# Substitutions in a minibinder against a rhodanese domain-containing protein

Target sequence: MSTISLANLQRISAKDLSEMLLTQQAAATDPTVAVVDVRDDDYLGGHIKGGINMPSATLDVMMPTLVRRMQDKKTVVFHCALSQQRGPSAALKYLRERDQMLRRENPAELANQTVYVLDLGFSGWQQTYGEDERLTEGYSKELWQSGF

Starting binder sequence: SREEYERMHARLVEILDQQDALKKAPKSAATRRRAKELLAQMNSTVAQMKAYRRQHPELGLHFQ

This is the structural model for those sequences.
């Protein structure tokens, strides 16, 4: 069994994630790609359409629930504002919790689930996809231009 | 007890649902005040759950 560590976390580019989400939208089937935004009070200026916000401050106690909620997803993508600290930490916690659930219950769906960190976070995403209403909701170009 | 921890968890889930609903509402001074209240409740509930886990390791409560 491979070691679960920050060094082994897989990253996905905004371009590749956008293609996954658009492909999912065109298929008109139940979503199998989940986006988990772990921003806290900085959850501002827009978010990826269809994603959920699970504040990083809650993850120590919410991670088991999150893994159970994601059981039917083939792909789970974590991010924060920059994906330098909170996003990678959330993905690592998720993988460790998933490993414990697999050992205890061995659910088949989780064994084949891929977990990514969105490279460059929402800050990177909004530069390309912020104004793309198929992919981003609640975008505030003004806020991002202010340098907040 | 495990039931006490589960009640705290359910409260946290409800707080998170209320935050989500508030983010969808029109922004106002009232919604900003409510957001501050919900954030304080969230942080307090998380702290209570973490403390409860530390005080009751025999219960095998989860762990991050």
């Amino acid at each position: 069994m491979s070691t679960i560590s920050l060094a082994n976390l897989q990253r996905i580019s905004a371009k590749d994630l956008s293609e996954m989400l658009l492909t999912q939208q065109a298929a008109a089937t139940d979503p199998t790609v989940a986006v988990v935004d772990v921003r806290d009070d900085d959850y501002l200026g827009g978010h990826i359409k269809g994603g959920i916000n699970m504040p990083s401050a809650t993850l120590d106690v919410m991670m088991p629930t999150l893994v159970r909620r994601m059981q039917d997803k083939k792909t789970v993508v974590f991010h924060c504002a920059l994906s330098q600290q909170r996003g990678p930490s959330a993905a690592l916690k998720y993988l460790r919790e998933r490993d414990q659930m697999l050992r205890r219950e061995n659910p088949a769906e989780l064994a084949n689930q891929t977990v990514y960190v969105l490279d460059l976070g929402f800050s990177g995403w909004q530069q390309t996809y912020g104004e793309d209403e198929r992919l981003t909701e609640g975008y505030s170009k003004e806020l991002w231009q202010s340098g907040f | 007890s495990r039931e006490e921890y589960e009640r705290m968890h359910a409260r946290l889930v409800e707080i998170l649902d209320q935050q989500d609903a508030l983010k969808k509402a029109p922004k106002s001074a009232a919604t900003r005040r409510r957001a501050k209240e919900l954030l304080a409740q969230m942080n307090s509930t998380v702290a209570q759950m973490k403390a409860y886990r530390r005080q009751h390791p025999e219960l095998g409560l989860h762990f991050q």

The target was a rhodanese domain-containing protein from leotiomyceta, possibly a single domain of it. The site centred on a helical stretch carrying Thr58, Asp60, Val61, Met62, Pro64 and Thr65. It also took in Tyr43 and Pro55 in loops, Asn53 in a strand and Glu97 in another helix.

The binder had 64 residues and met this site with two helices and a C-terminal loop. From helix 1, His9, Leu12, Val13 and Leu16 gathered around target Met62, while Lys23 reached target Tyr43 and Asn53. From helix 2, Met42, Val46 and Met49 together covered target Pro55, Thr58 and Val61, and Lys50 and Arg53 engaged target Asp60. In the loop, binder His62 rested on target Pro64, and binder Gln64 hydrogen-bonded to target Glu97.

All structures and binding changes were computed, not measured, and reflect how a predictive model judged each variant's interface. Each candidate was made from the running best and compared with it, and all substitutions were in the binder.

## 1. K23R

The substitution K23R, in helix 1, was predicted to be advantageous. Lysine had lain against target Tyr43 and hydrogen-bonded to target Asn53. Arginine kept only the Tyr43 contact, and binder Leu16 drew away from target Met62. A flat guanidinium group can suit an aromatic neighbour, but the contacts did not explain the gain. This candidate became the running best.

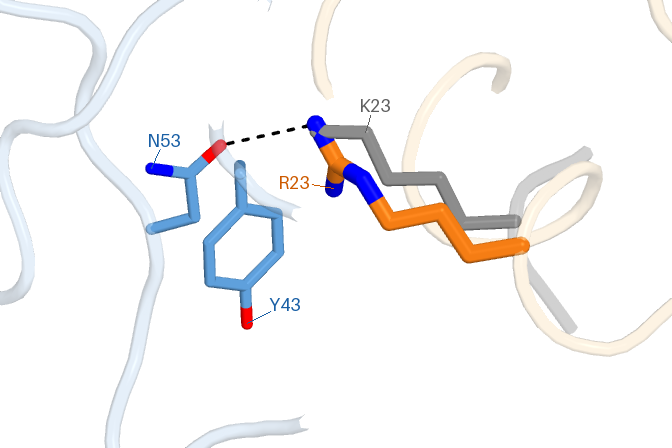
K23R, with the old side chain in gray, the new one in orange and target Tyr43 and Asn53 in blue. Here and below, any dashes link polar atoms that lie close in one sampled model; the text counts only contacts that most of the models share.

## 2. V46Y

Predicted affinity was far lower with V46Y in helix 2. Valine had sat against target Thr58, and with tyrosine there the binder could not be placed reliably on the target. The ring probably needed more room than this closely fitted part of the interface offered. Val46 was retained.

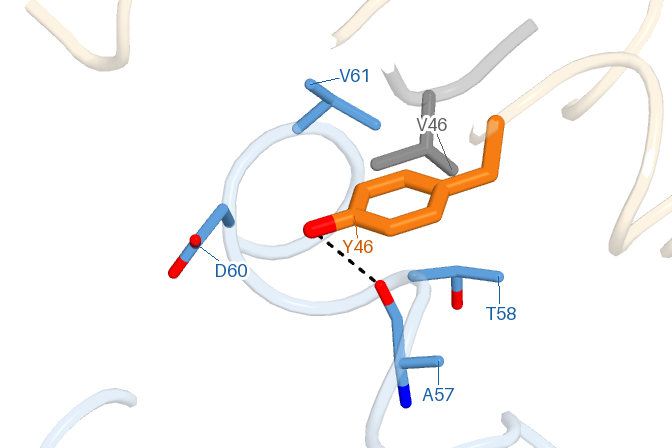
V46Y with target Ala57, Thr58, Asp60 and Val61.

## 3. Y5R

Y5R, near the start of helix 1, was predicted to be severely damaging. Tyrosine had only grazed target Val61, and arginine found no lasting partner on the target. Contact with target Met62 shifted too, as binder Leu16 regained it and binder His9 lost it. The ring may have helped seat helix 1 in a way a flexible, charged side chain could not, though these small changes hardly accounted for so large a drop. The substitution was discarded.

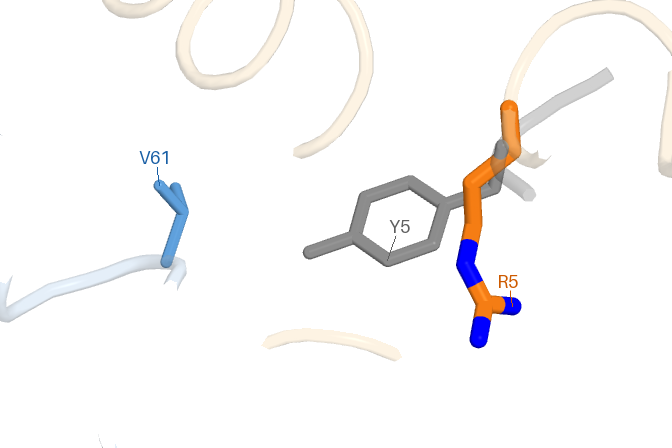
Y5R beside target Val61.

## 4. K27R

In the loop between the binder's helices, K27R was predicted to be neutral. Lysine had made no consistent contact with the target, and arginine merely brushed target Leu44. Keeping the same charge at the rim apparently changed little, and the running best kept Lys27.

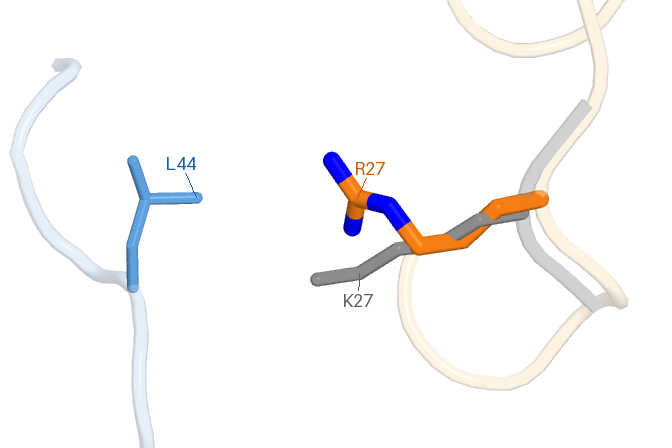
K27R beside target Leu44.

## 5. L16Y

The helix 1 substitution L16Y was predicted to be strongly deleterious. Leucine had rested on target Pro55, whereas the tyrosine variant gave no dependable model of the complex. A longer, rigid side chain with a polar tip probably fitted this largely nonpolar spot poorly. Leu16 stayed.

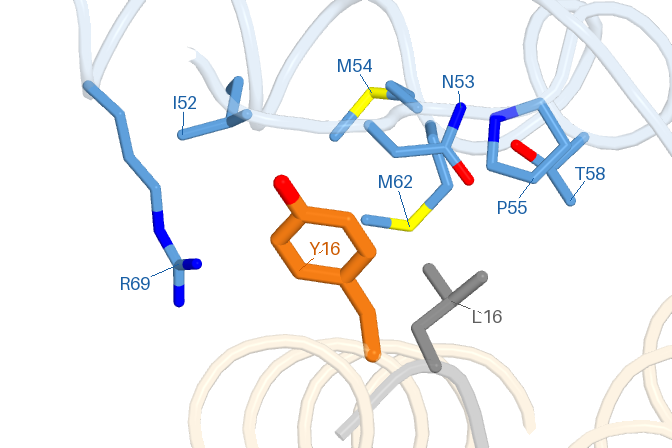
L16Y among target residues including Asn53, Met54, Pro55, Thr58 and Met62.

## 6. Q19M and R53L

Together, Q19M in helix 1 and R53L in helix 2 were predicted to be tolerated, with no real gain. Neither glutamine nor methionine at position 19 engaged the target steadily. Binder Arg53 had hydrogen-bonded to the backbone of target Asp60, and leucine gave that up without making a new contact. The bond therefore seemed dispensable, unless one substitution offset the other. Neither was carried forward.

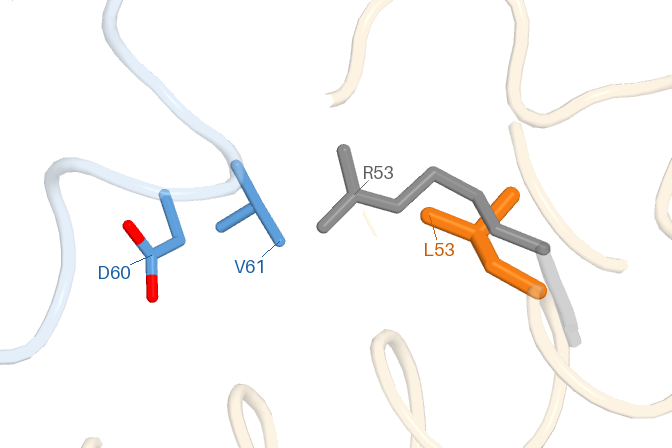
R53L with target Asp60 and Val61.

## 7. L12M

L12M, in helix 1, lowered predicted affinity. Both side chains lay against target Thr58 and Met62, so the contacts alone did not explain the loss. Branched leucine may have matched that surface better than the more flexible methionine. The running best was unchanged.

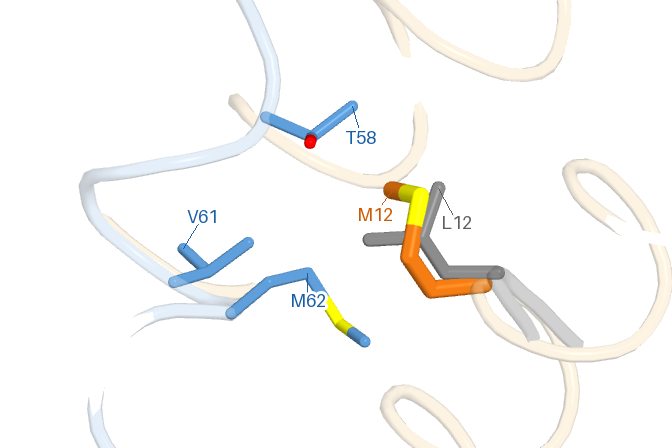
L12M with target Thr58, Val61 and Met62.

## 8. Q19M

On its own, Q19M left predicted affinity about the same. This helix 1 position again had no stable contact with the target, before or after. The result suggested that Q19M had not masked a cost of R53L in candidate 6. Gln19 was kept.

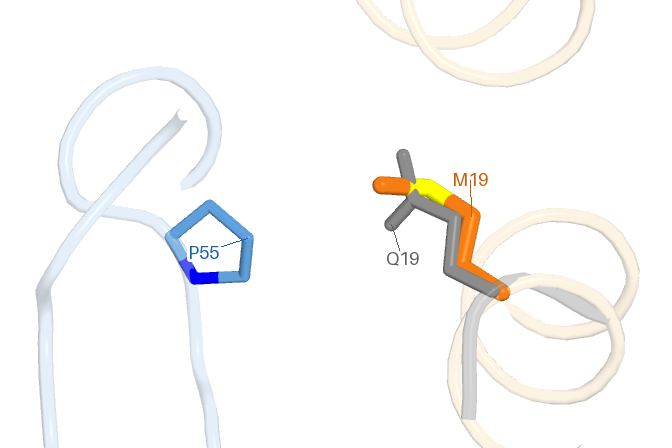
Q19M near target Pro55.

## 9. L12F

With L12F in helix 1, predicted affinity fell sharply. Leucine had fitted against target Thr58 and Met62, but with phenylalanine the binder's position became uncertain. Taken with L12M, this implied that hydrophobicity was not enough at position 12 and that leucine's size and shape mattered. The substitution was dropped.

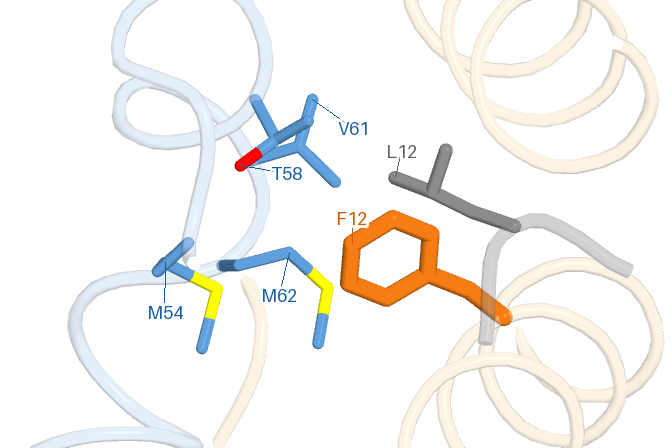
L12F with target Met54, Thr58, Val61 and Met62.

## 10. L61Y and Q64P

L61Y and Q64P, both in the binder's C-terminal loop, were predicted to be beneficial as a pair. Leucine had lacked a regular partner on the target, while tyrosine made glancing contact with target Gln100 and Arg104. In the running best, the backbone of binder Gln64 had hydrogen-bonded to target Arg68, and with proline the backbone bonded to target Thr65 instead.

Proline may have stiffened the end of the chain, and tyrosine may have offered a useful surface to the two long polar side chains. Neither substitution was tried alone, so the gain could not be assigned to either. Both joined K23R in the running best.

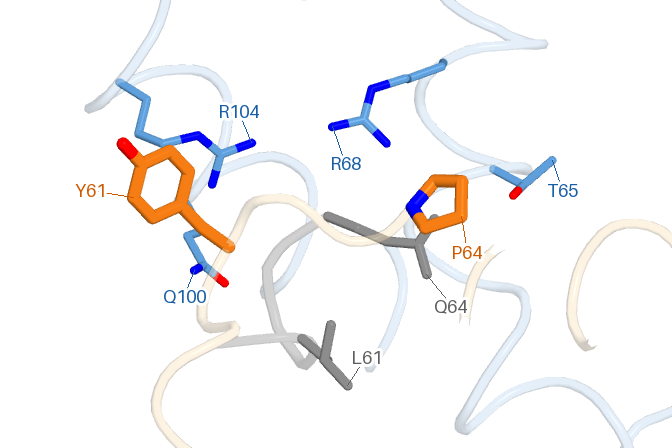
Q64P and L61Y, with the old binder laid onto the new pose, beside target Thr65, Arg68, Gln100 and Arg104.

## 11. G60L

G60L, in the same loop, was predicted to be neutral. Neither glycine nor leucine held a contact with the target, so the added nonpolar side chain apparently contributed nothing to the interface. Binder Gly60 remained.

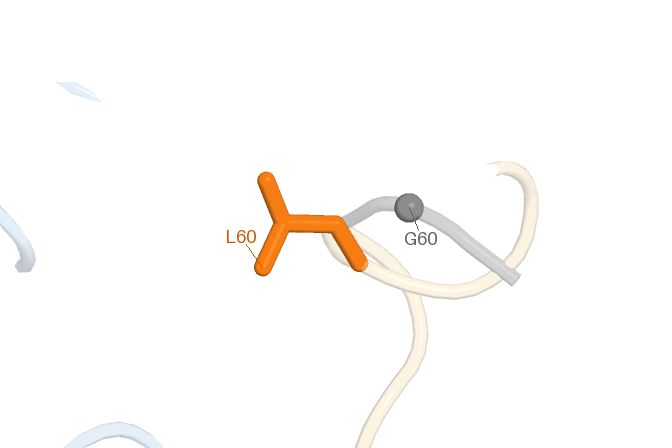
G60L, with no target residue close enough to be drawn.

## 12. N43Y

Predicted affinity was higher with N43Y in helix 2. Asparagine had scarcely reached target Ala57, whereas tyrosine settled against it. Elsewhere, binder Leu16 regained target Met62 and binder His62 came to rest on target Glu97, while binder Val46 lost a contact with target Val61. Alanine's small side chain plausibly left room for a broad ring to cover it, and the changes elsewhere suggested a modest reseating of the binder. N43Y was added to the running best.

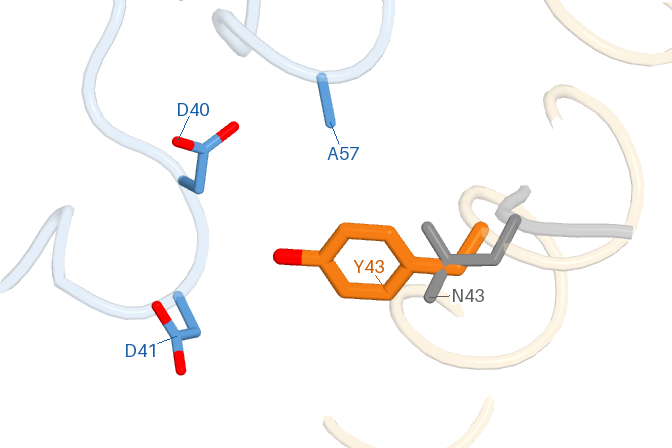
N43Y with target Asp40, Asp41 and Ala57.

## 13. K27R and Y52K

Combining K27R in the connecting loop with Y52K in helix 2 was predicted to be damaging. Neither position had a persistent target contact before or after. Even so, binder His9 lost its packing against target Thr65, and binder His62 lost both its hydrogen bond and its packing with target Glu97.

K27R had been neutral on an earlier running best, which cast suspicion on Y52K, perhaps through the loss of a ring that supported the binder's own structure. Y52K was not tried alone, however. Both substitutions were discarded.

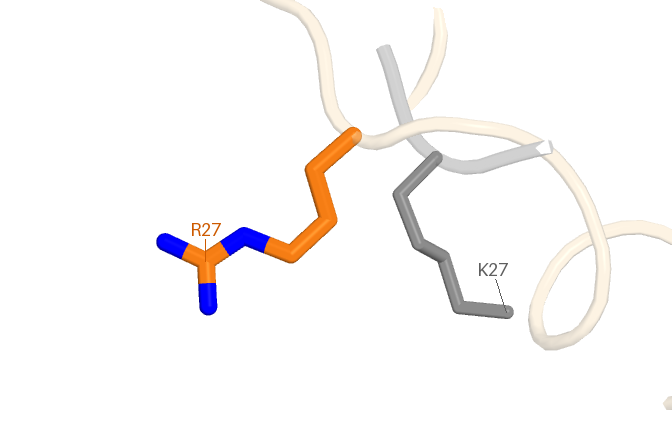
K27R, with no target residue near enough to show.

## 14. P26K

P26K, in the connecting loop, was predicted to be tolerated but brought no improvement. Neither residue engaged the target steadily. At the far end of the binder, Pro64 lost its backbone-to-backbone hydrogen bond with target Thr65, at no evident cost. The running best kept Pro26.

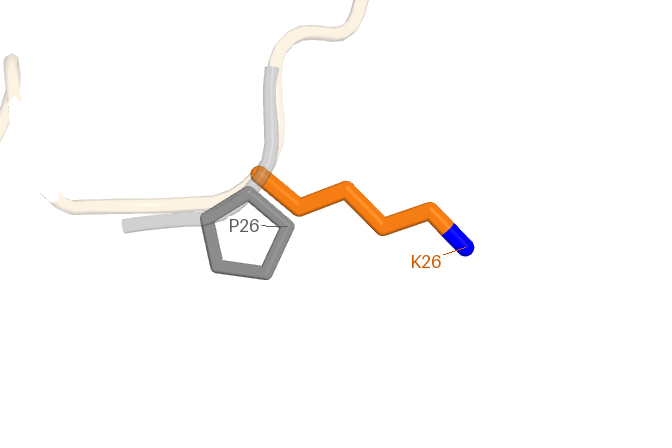
P26K, with no target residue within drawing range.

## 15. G60L

Made again on the running best that now carried N43Y, G60L was predicted to be deleterious. The position still had no lasting contact with the target. However, binder Leu16 parted from target Met62, and binder His62 no longer packed against or hydrogen-bonded to target Glu97.

Glycine's backbone freedom may have mattered more once His62 lay against Glu97, which would fit the neutral result in candidate 11, though variation between predictions could also have contributed. The substitution was not kept.

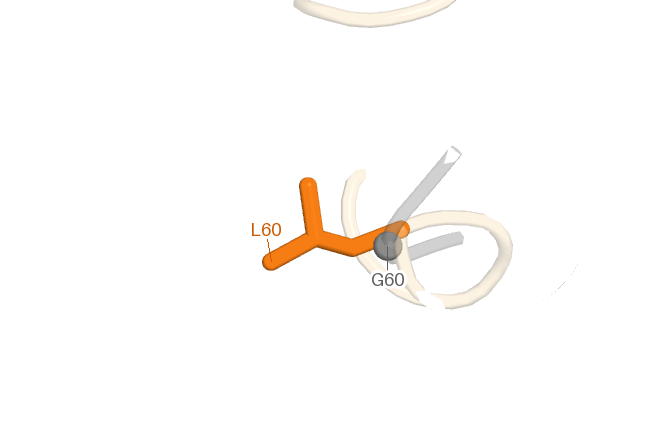
G60L, with no target residue close enough to appear.

## 16. E14R

Reversing a charge on helix 1 with E14R made little difference to predicted affinity. Neither side chain had a steady partner on the target. Binder Pro64 lost its backbone hydrogen bonds to target Thr65, again suggesting that they carried little weight. Glu14 was retained.

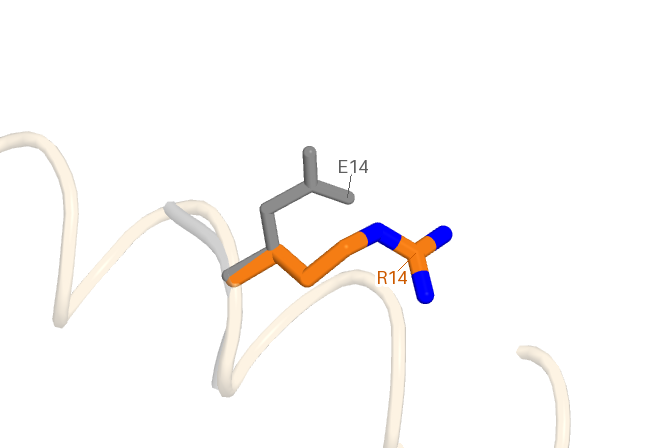
E14R, with no target residue near enough to be drawn.

## 17. H9T and M42F

H9T in helix 1 and M42F in helix 2 were together predicted to be highly damaging. Binder His9 had touched target Met62 and Thr65 and hydrogen-bonded to the latter, while binder Met42 had covered target Pro55 and Thr58. With both replaced, no trustworthy bound arrangement emerged. Threonine may have been too short, phenylalanine too bulky and rigid, or both. Neither was carried forward.

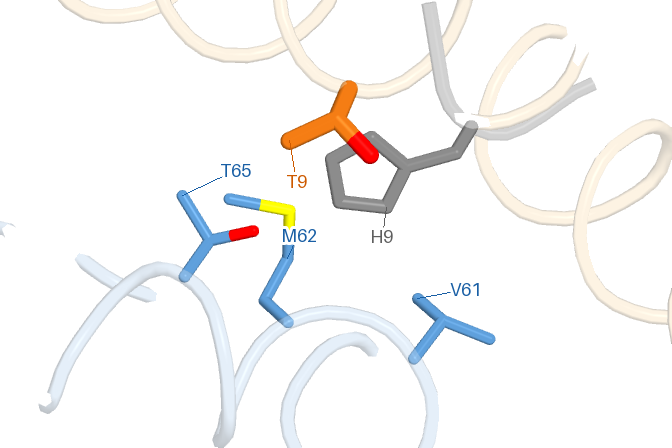
H9T with target Val61, Met62 and Thr65.

## 18. V46M

V46M, in helix 2, gave much lower predicted affinity. Valine had contacted target Thr58, and methionine spread across target Ala57, Thr58 and Val61. Meanwhile, binder His9 lost target Met62, binder Leu12 lost target Thr58, and binder His62 lost its hydrogen bond to target Glu97. As with V46Y, the larger side chain probably crowded the interface, here gaining local contacts at the expense of others. Val46 stayed.

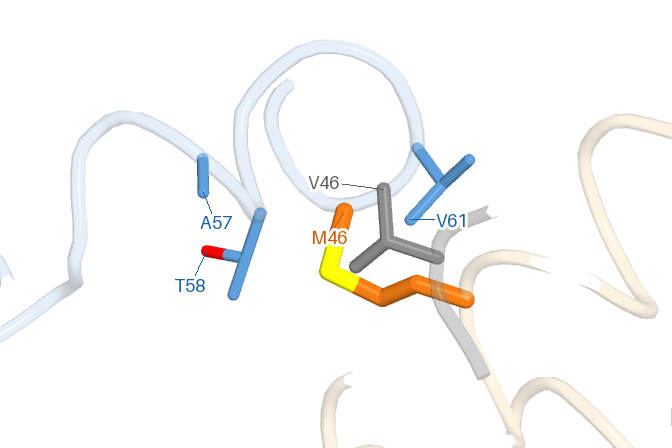
V46M with target Ala57, Thr58 and Val61.

## The final design

The overall best was candidate 12, which carried K23R, N43Y, L61Y and Q64P. Its predicted affinity was far higher than that of the starting binder, and its interface was modelled with confidence. In that model, binder Arg23 both lay against target Tyr43 and hydrogen-bonded to target Asn53, and binder Leu39 rested on target Asp41.

Final binder sequence: SREEYERMHARLVEILDQQDALRKAPKSAATRRRAKELLAQMYSTVAQMKAYRRQHPELGYHFP

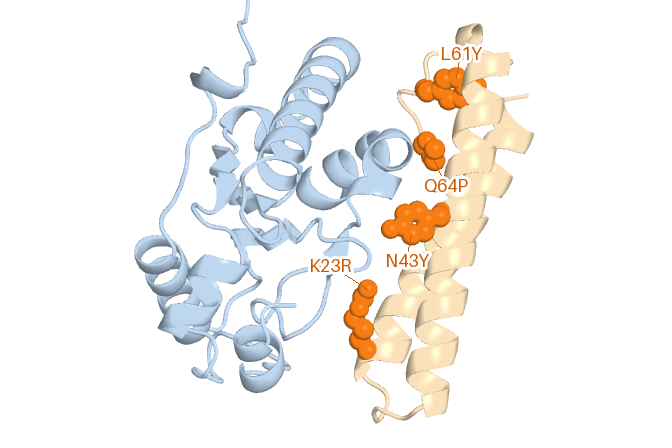
The whole final complex, with the target in pale blue, the binder in pale orange and the side chains that differ from the start as orange spheres.

## What this target wants from a binder

The predictions favored a closely fitted, mostly aliphatic core over target Pro55, Thr58, Val61 and Met62. The clearest preferences were for leucine at binder positions 12 and 16 and compact valine at 46. Binder His9, Val13, Met42 and Met49 completed this surface, and Lys50 formed a salt bridge with target Asp60, although none of these was varied alone.

Predicted gains came from around the core. They favored arginine at binder position 23 against target Tyr43, tyrosine at binder position 43 over target Ala57, and binder Tyr61 and Pro64 together in the C-terminal loop.

The predictions argued against aromatic rings at binder positions 12, 16 and 46, methionine at 12 or 46, and the H9T and M42F pair. Substitutions at binder positions 14, 19, 26, 27 and 53 offered no predicted gain. Having little contact with the target did not make a position safe to change: the predictions favored keeping binder Tyr5 and, less certainly, Tyr52 and Gly60.